User: What is the target?

Reply: It is a bacterial protein of the YdeI/OmpD-associated family, possibly just one domain of it.

User: Here are the sequences, numbered sequentially along each chain.

Target: MAPTSPRRKRPRYPMPTFIEDALVETKLMAVYKSRPPYQQNDFTGWIARAKREDTRQSRLTQMLNELERGDTYMKMAWRRKSQ

Starting minibinder: RVEEIVDILEENYNLEELREIAYYMAGYAYGDMDPDEVEEMLESHDLNSRSNLRSFLKYILSIYLGEDQ

Co-folded model of the target and the binder:
């Protein structure tokens, strides 16, 4: 068996309860799950990595706002594949 | 620092070259994506715009360096 070349593997970030609760309360869980997998994982990891609570809440709020807008990801322009 | 690296890239490469760099960096940063998935990601971020491309490069490079924005 040839080993896979060392490639950067993105860590898998399980969703903490506080993010899950926020998505349920705002009714954005379906929108979150409709995002590409890299966005779901990276949003969750980014929010969870915050060391300060105020930073964590700010990151959570940003994700929720971007999910509501539908045309941004991490302050970047993003558009869902059409049709 | 991510901004400084991106500034150097923009000083040394044209827009087409920067898009190619973004493709290879994204493919390495998301090594579990196949090439079609990487291309779809780049298309979704509209990298024909210089400002979008700069933002994407900053984001991808931050993954390489382990830096949060």
């Amino acid at each position: 068996m040839a080993p896979t070349s060392p490639r950067r593997k993105r860590p898998r970030y399980p969703m903490p309860t506080f993010i899950e609760d926020a998505l349920v309360e705002t009714k954005l869980m379906a929108v979150y799950k409709s995002r590409p997998p890299y966005q779901q994982n990276d949003f969750t990891g980014w929010i969870a990595r915050a060391k300060r609570e105020d930073t964590r809440q700010s990151r959570l709020t940003q994700m929720l706002n971007e999910l509501e807008r539908g045309d941004t990801y991490m302050k970047m322009a993003w558009r869902r594949k059409s049709q | 620092r991510v901004e400084e690296i991106v500034d150097i890239l923009e000083e040394n490469y044209n827009l087409e070259e920067l898009r190619e760099i973004a493709y290879y960096m994204a493919g390495y940063a998301y090594g579990d994506m196949d090439p079609d998935e990487v291309e779809e990601m780049l298309e979704s971020h509209d990298l024909n715009s210089r400002s979008n491309l700069r933002s994407f490069l900053k984001y991808i490079l931050s993954i390489y360096l382990g830096e949060d924005q």

Where does the binder sit?

Reply: It covers the target's helical residues Y38, D42, W46, R49 and R59, a basic loop around R8, and another loop from Y73 to K81. All structures and effects of swaps here come from prediction, not measurement.

User: What does E40D/S55A do to the binder?

Reply: E40, in helix 3, forms a salt bridge with target K81, and S55, in helix 4, grazes target M76. The modelled interface improves, and both swaps carry forward. The shorter D40 keeps the bridge and A55 still grazes M76, so contacts don't explain the gain. Alanine may stabilize the helix.

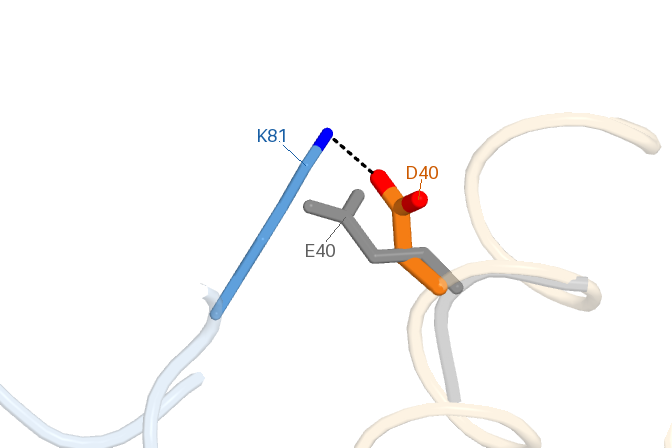
E40D beside target K81, with the old side chain gray, the new one orange and target residues blue. The close-ups each come from a single predicted structure, whose polar contacts are dashed; a bond that most other predictions lack is treated as absent in the text.

User: And Y30A/E43R/I63K/D68E, made on the best design so far?

Reply: Binder Y30 lies against target R10 and Y38 and hydrogen-bonds to D42. E43 brushes target R79, I63 rests on R10, and D68 meets W46 and forms salt bridges with R49 and R59. Predicted binding weakens sharply, with no reliable placement of the binder. Losing the Y30 ring is one plausible cause.

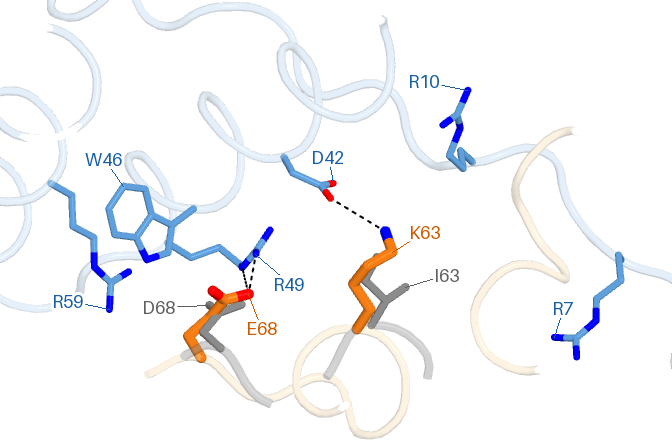
D68E and I63K among target R10, D42, W46, R49 and R59.

User: What about Y28L/G31P/D46G/N48D?

Reply: Binder Y28 skims target R7 and R8, G31 makes a backbone hydrogen bond with R8, D46 grazes R79, and N48 has no lasting contact. The modelled interface holds level, so the swaps are dropped. Only P31 touches the target, lightly, at R8 and R10. The G31 bond therefore seems dispensable.

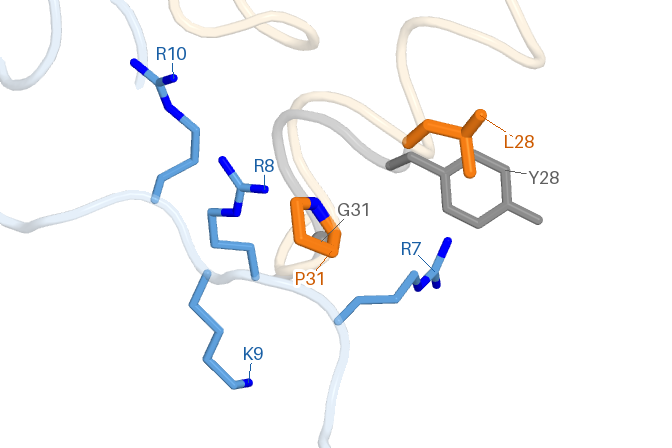
Y28L and G31P by target R7, R8 and R10.

User: How does Y24R/S44G fare?

Reply: Binder Y24 is off the interface, while S44 hydrogen-bonds to target W78 and, backbone to backbone, to R79. This variant is predicted to weaken binding. R24 finds no partner, and G44 keeps only the backbone bond. The missing hydroxyl may matter, but either swap could be responsible.

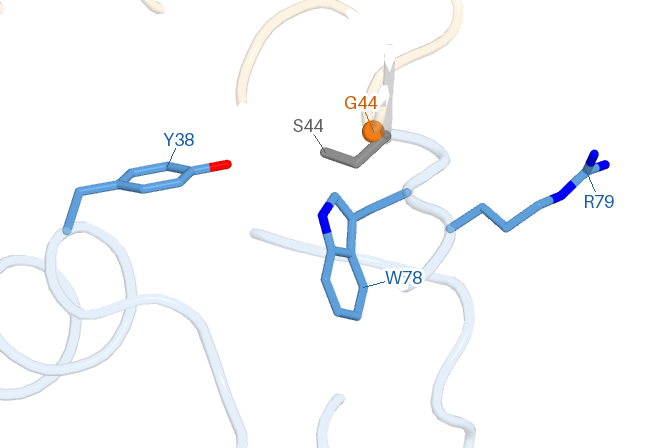
S44G near target Y38, W78 and R79.

User: What happens with M41I/F56L/L65I/Q69K?

Reply: Binder M41 sits against target Y38 and F56 against M76. L65 makes no regular contact, and Q69 brushes W46. The modelled interface deteriorates badly, leaving the binding position uncertain. Branched isoleucine and smaller leucine may fit those hydrophobic contacts poorly.

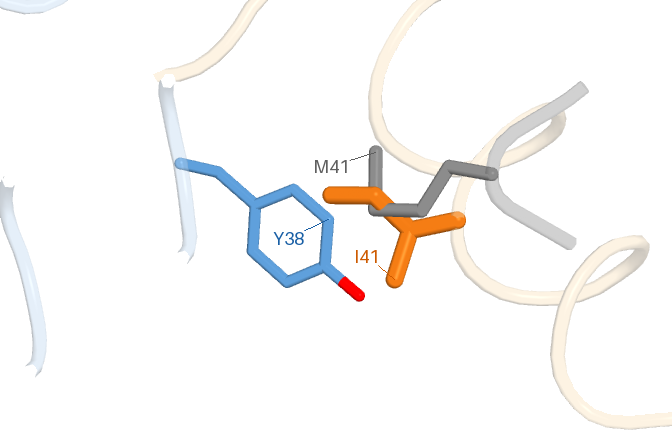
M41I next to target Y38.

User: And N12K/G31P/S44G/I63K?

Reply: Binder N12 is away from the target, G31 bonds to its R8, S44 to W78 and R79, and I63 leans on R10. Predicted binding is essentially unchanged, and nothing is kept. P31 only skims R8 and G44 loses the W78 bond, but K63 forms a salt bridge with target D42, which may compensate. Evidently neither S44G nor I63K always carries a net cost.

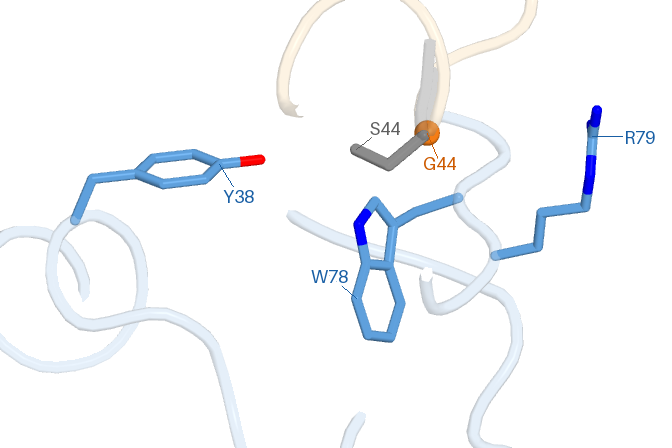
S44G with target Y38, W78 and R79.

User: What does Y28L/Y64D give?

Reply: Binder Y28 lightly touches target R7 and R8, and Y64 has no stable partner. The modelled interface deteriorates. Neither new residue engages the target, and binder D68 leaves W46. Since Y28L is tolerated in an earlier variant, suspicion falls on Y64D, which might unsettle the end of helix 4.

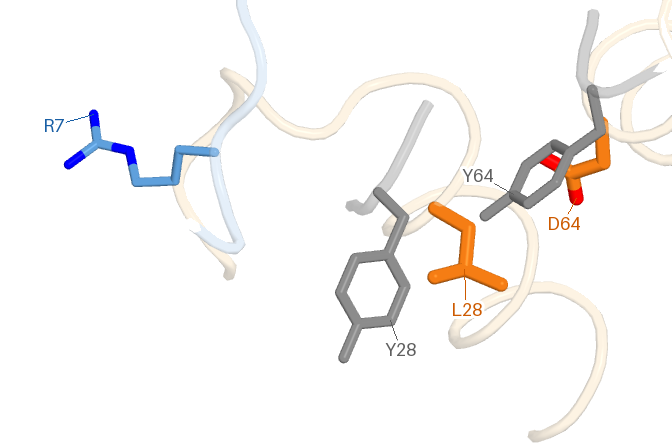
Y28L and Y64D, with target R7.

User: How about R1S/E16K/D36Q/D46K?

Reply: Of these binder residues, only D46 reaches the target, grazing R79. The variant is predicted to strengthen binding and becomes the best design so far. K46 lies more fully against R79, while the others stay off the interface. Lysine's long hydrocarbon stem may pack along the arginine despite their like charges, though the credit belongs to all four swaps together.

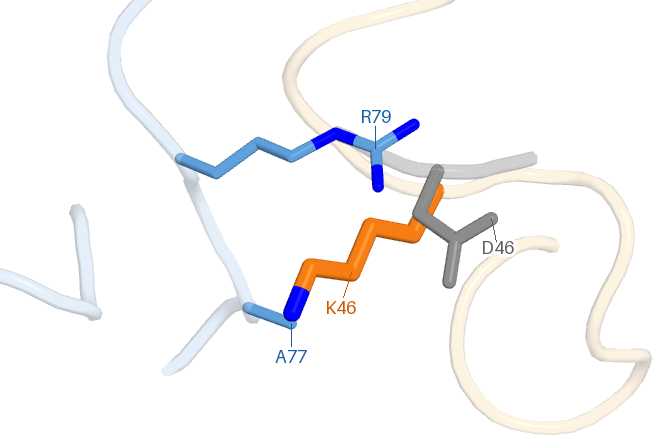
D46K beside target A77 and R79.

User: From that design, what does M41F/E43L/Y64R/D68Y do?

Reply: Binder M41 contacts target Y38, E43 and Y64 brush R79 and R8, and D68 pairs with R49 and R59. Predicted binding drops steeply, and no dependable arrangement emerges. Tyrosine cannot replace an acid's salt bridges, and phenylalanine may crowd Y38.

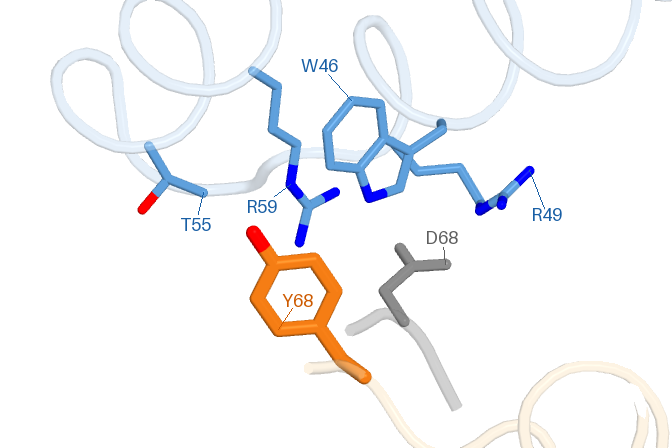
D68Y, laid onto the earlier design's pose, near target W46, R49 and R59.

User: And Y28V/Y30K/A55L/I63W?

Reply: Binder Y28 now rests on target R7 and R8, Y30 on R10, Y38 and D42, and I63 on R10, while A55 grazes M76. The modelled interface deteriorates greatly. The binder shifts and loses backbone bonds to R7 and R8. V28 loses contact, K30 only brushes D42, L55 skims K75 and M76, and W63 moves against D42. Lysine probably cannot supply the broad surface of the Y30 ring.

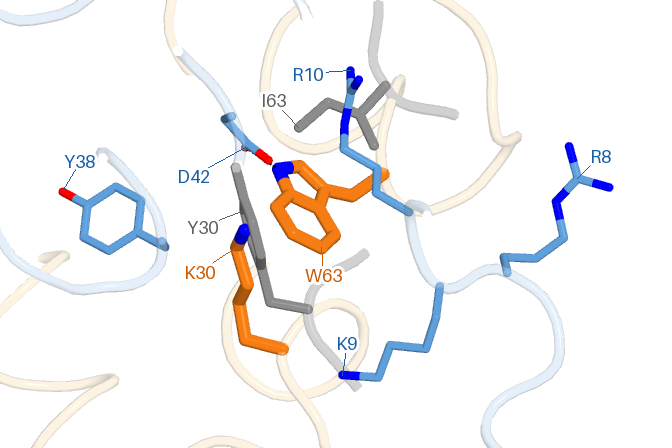
Y30K and I63W among target R8, R10, Y38 and D42.

User: What about L42M/S49D?

Reply: Neither binder residue has a lasting contact with the target. Predicted binding stays about the same, and the swaps are not kept. The replacements also stay clear, which likely explains the indifference.

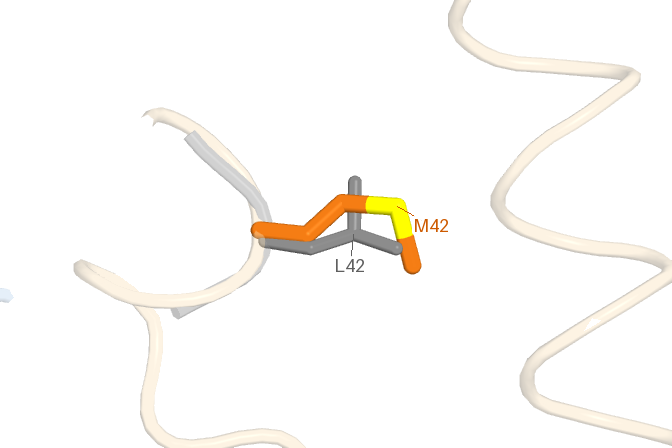
L42M, with no target residue close enough to draw.

User: How does H45N/I63V fare?

Reply: Binder H45 nestles among target Y73, M76 and W78, hydrogen-bonding to Y38 and the A77 backbone. I63 touches R10. The modelled interface becomes much poorer, with no trustworthy binding geometry. Asparagine can hydrogen-bond but lacks a ring to fill this pocket, a likely cause, although the shorter V63 may contribute.

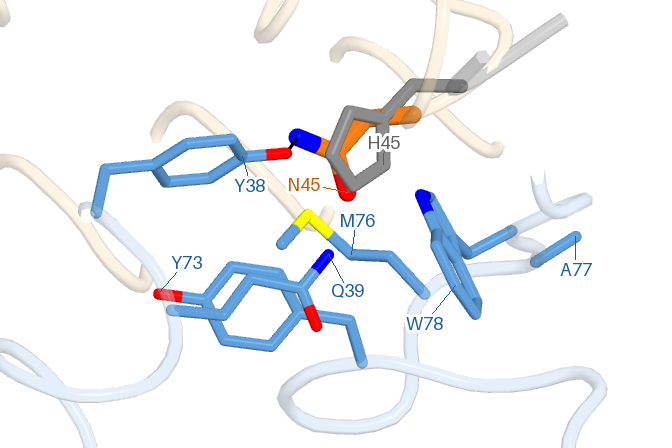
H45N amid target Y38, Y73, M76, A77 and W78.

User: And Y28G/A55G?

Reply: Binder Y28 lies along target R7 and R8, and A55 just reaches M76. The modelled interface hardly changes, so the best design so far stands. G28 loses its contacts and binder M33 its bond to R7, while G55 still grazes M76. Both side chains appear peripheral.

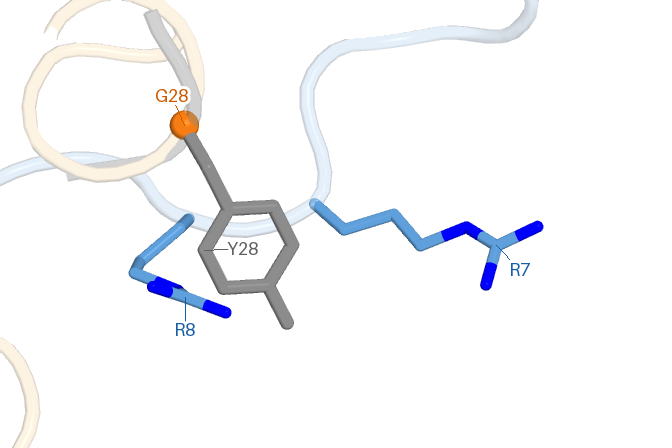
Y28G beside target R7 and R8.

User: What does Y30E/A55K/Y59H/Y64F do?

Reply: Binder Y30 and Y59 both hydrogen-bond to target D42. Y59 also bonds to Y73 and lies against M74 and M76, while A55 and Y64 skim M76 and R8. Binding is predicted to weaken markedly. E30 puts a negative charge beside D42, and H59 keeps only the methionine contacts. K55 brushes K75 and M76, and F64 touches nothing consistently. Trading the bonds to D42 for repulsion probably hurts.

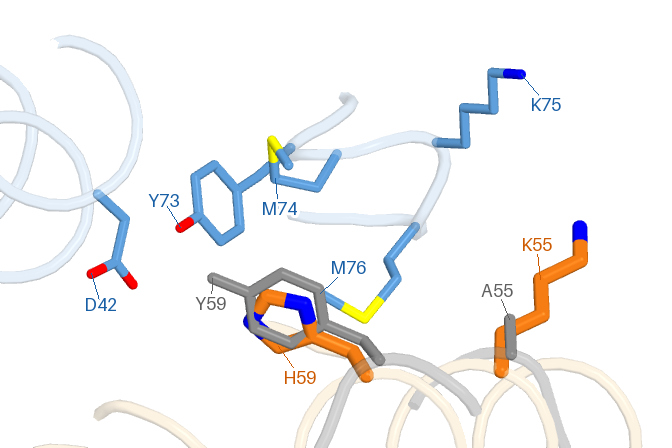
Y59H and A55K near target D42, Y73, M74 and M76.

User: What about F56E/Y59V?

Reply: Both binder rings cover target M76, and Y59 also bonds to D42 and Y73. The modelled interface deteriorates severely, and the binder's placement is unreliable. A charged glutamate likely suits this greasy patch poorly, and valine has neither tyrosine's reach nor its hydroxyl.

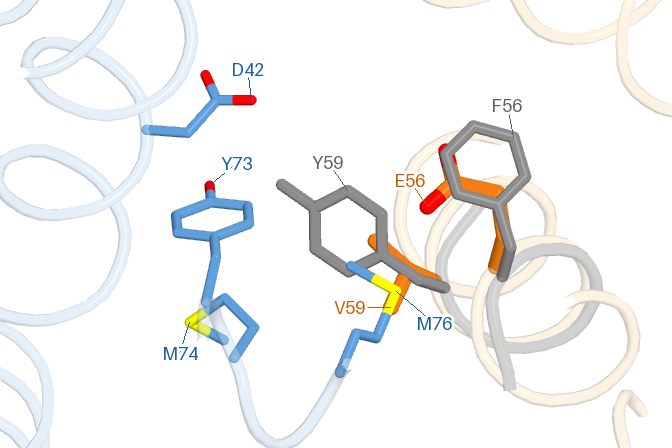
Y59V and F56E, laid onto the earlier design's pose, by target D42, Y73, M74 and M76.

User: And S44A/D68N?

Reply: Binder S44 bonds to target W78 and R79, and D68 engages W46, R49 and R59. Predicted binding weakens. A44 retains only the backbone bond to R79, and neutral N68 merely brushes its partners. The lost salt bridges seem the likelier cause, since one earlier variant copes without the serine hydroxyl.

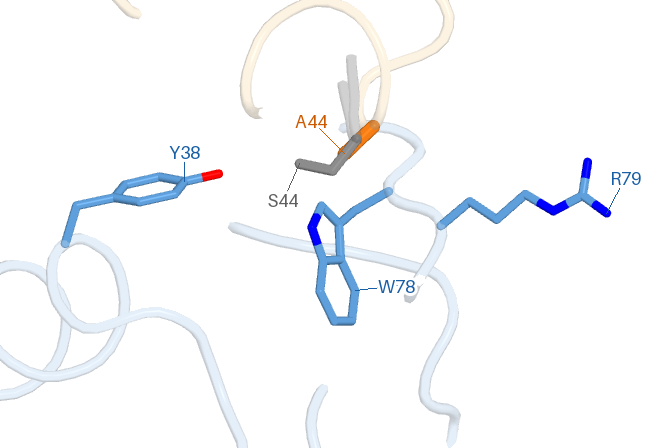
S44A near target Y38, W78 and R79.

User: How does K46H/I63F turn out?

Reply: Binder K46 rests against target R79, and I63 against R10. The modelled interface suffers a large setback. Both new rings keep those partners, and binder D32 even gains a salt bridge with target R12, so the contacts don't account for it.

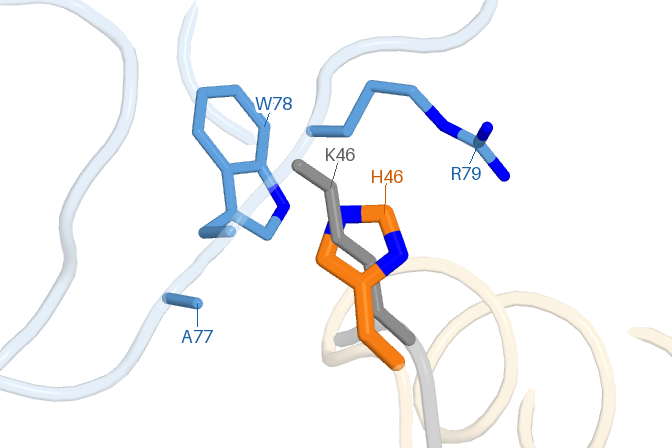
K46H by target A77, W78 and R79.

User: What happens with F56W/Y64Q?

Reply: Binder F56 presses on target M76, and Y64 grazes R8. The pair is predicted to weaken binding greatly. Both contacts persist, but binder H45 loses M76, Y30 its packing against D42, and M33 its bond to R7. The larger tryptophan may disturb the fit of its neighbours.

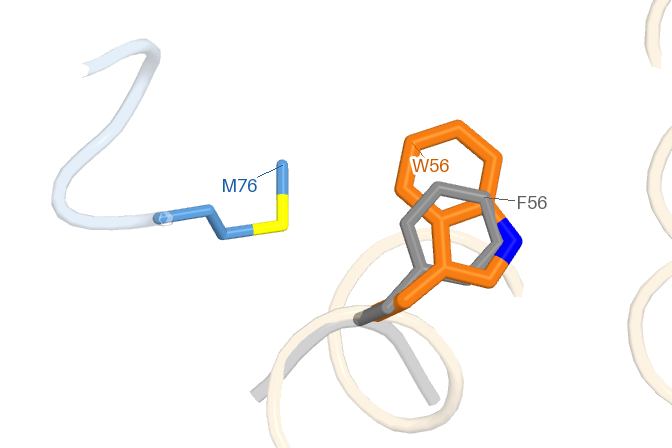
F56W against target M76.

User: And G31W/N52W?

Reply: Binder G31 bonds to the backbone of target R8, and N52 brushes A77. The modelled interface deteriorates drastically, with no convincing placement. Either tryptophan may be too bulky, although position 31 does tolerate proline.

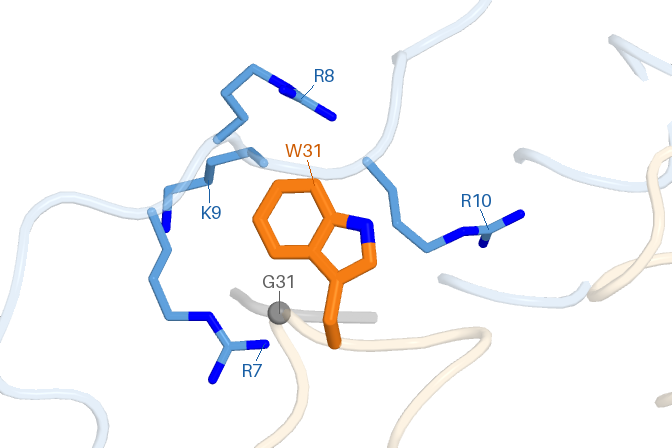
G31W near target R7, R8, K9 and R10.

User: Which design comes out best overall?

Reply: It is the one carrying R1S/E16K/D36Q/E40D/D46K/S55A. Its interface is predicted with confidence and is much improved over the start.

Final sequence: SVEEIVDILEENYNLKELREIAYYMAGYAYGDMDPQEVEDMLESHKLNSRSNLRAFLKYILSIYLGEDQ

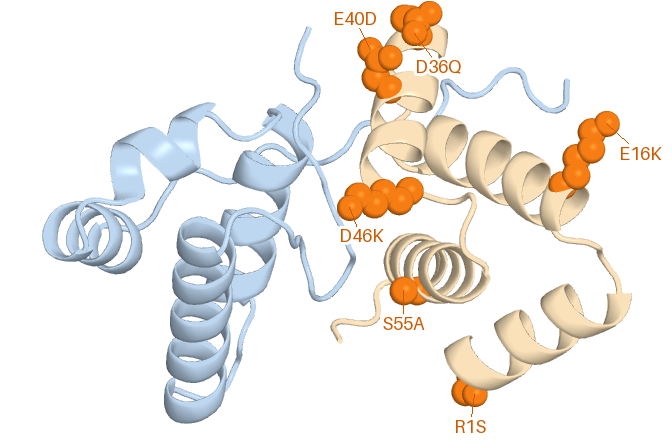
The final complex, with the target pale blue, the binder pale orange and side chains that differ from the start as orange spheres.

User: So what does this target want from a binder?

Reply: The predictions favor an aromatic centre, though grouped swaps leave each residue's role an inference. That means tyrosines at binder positions 30 and 59 to hydrogen-bond to target D42, histidine at 45 in the pocket by Y38 and W78, phenylalanine at 56 on M76, and methionine at 41 on Y38.

Around that centre they favor aspartate at 68 for target R49 and R59, aspartate at 40 for K81, serine at 44 for W78 and lysine at 46 along R79. Position 63 suits isoleucine against R10 and can tolerate lysine reaching D42, while 28, 42 and 49 appear forgiving.

They argue against removing or enlarging the central rings, placing an acid beside target D42 or M76, and neutralizing binder D68. Bulky aromatics at binder positions 31, 52 and 63 also look risky, as they appear only in variants predicted to bind far more weakly.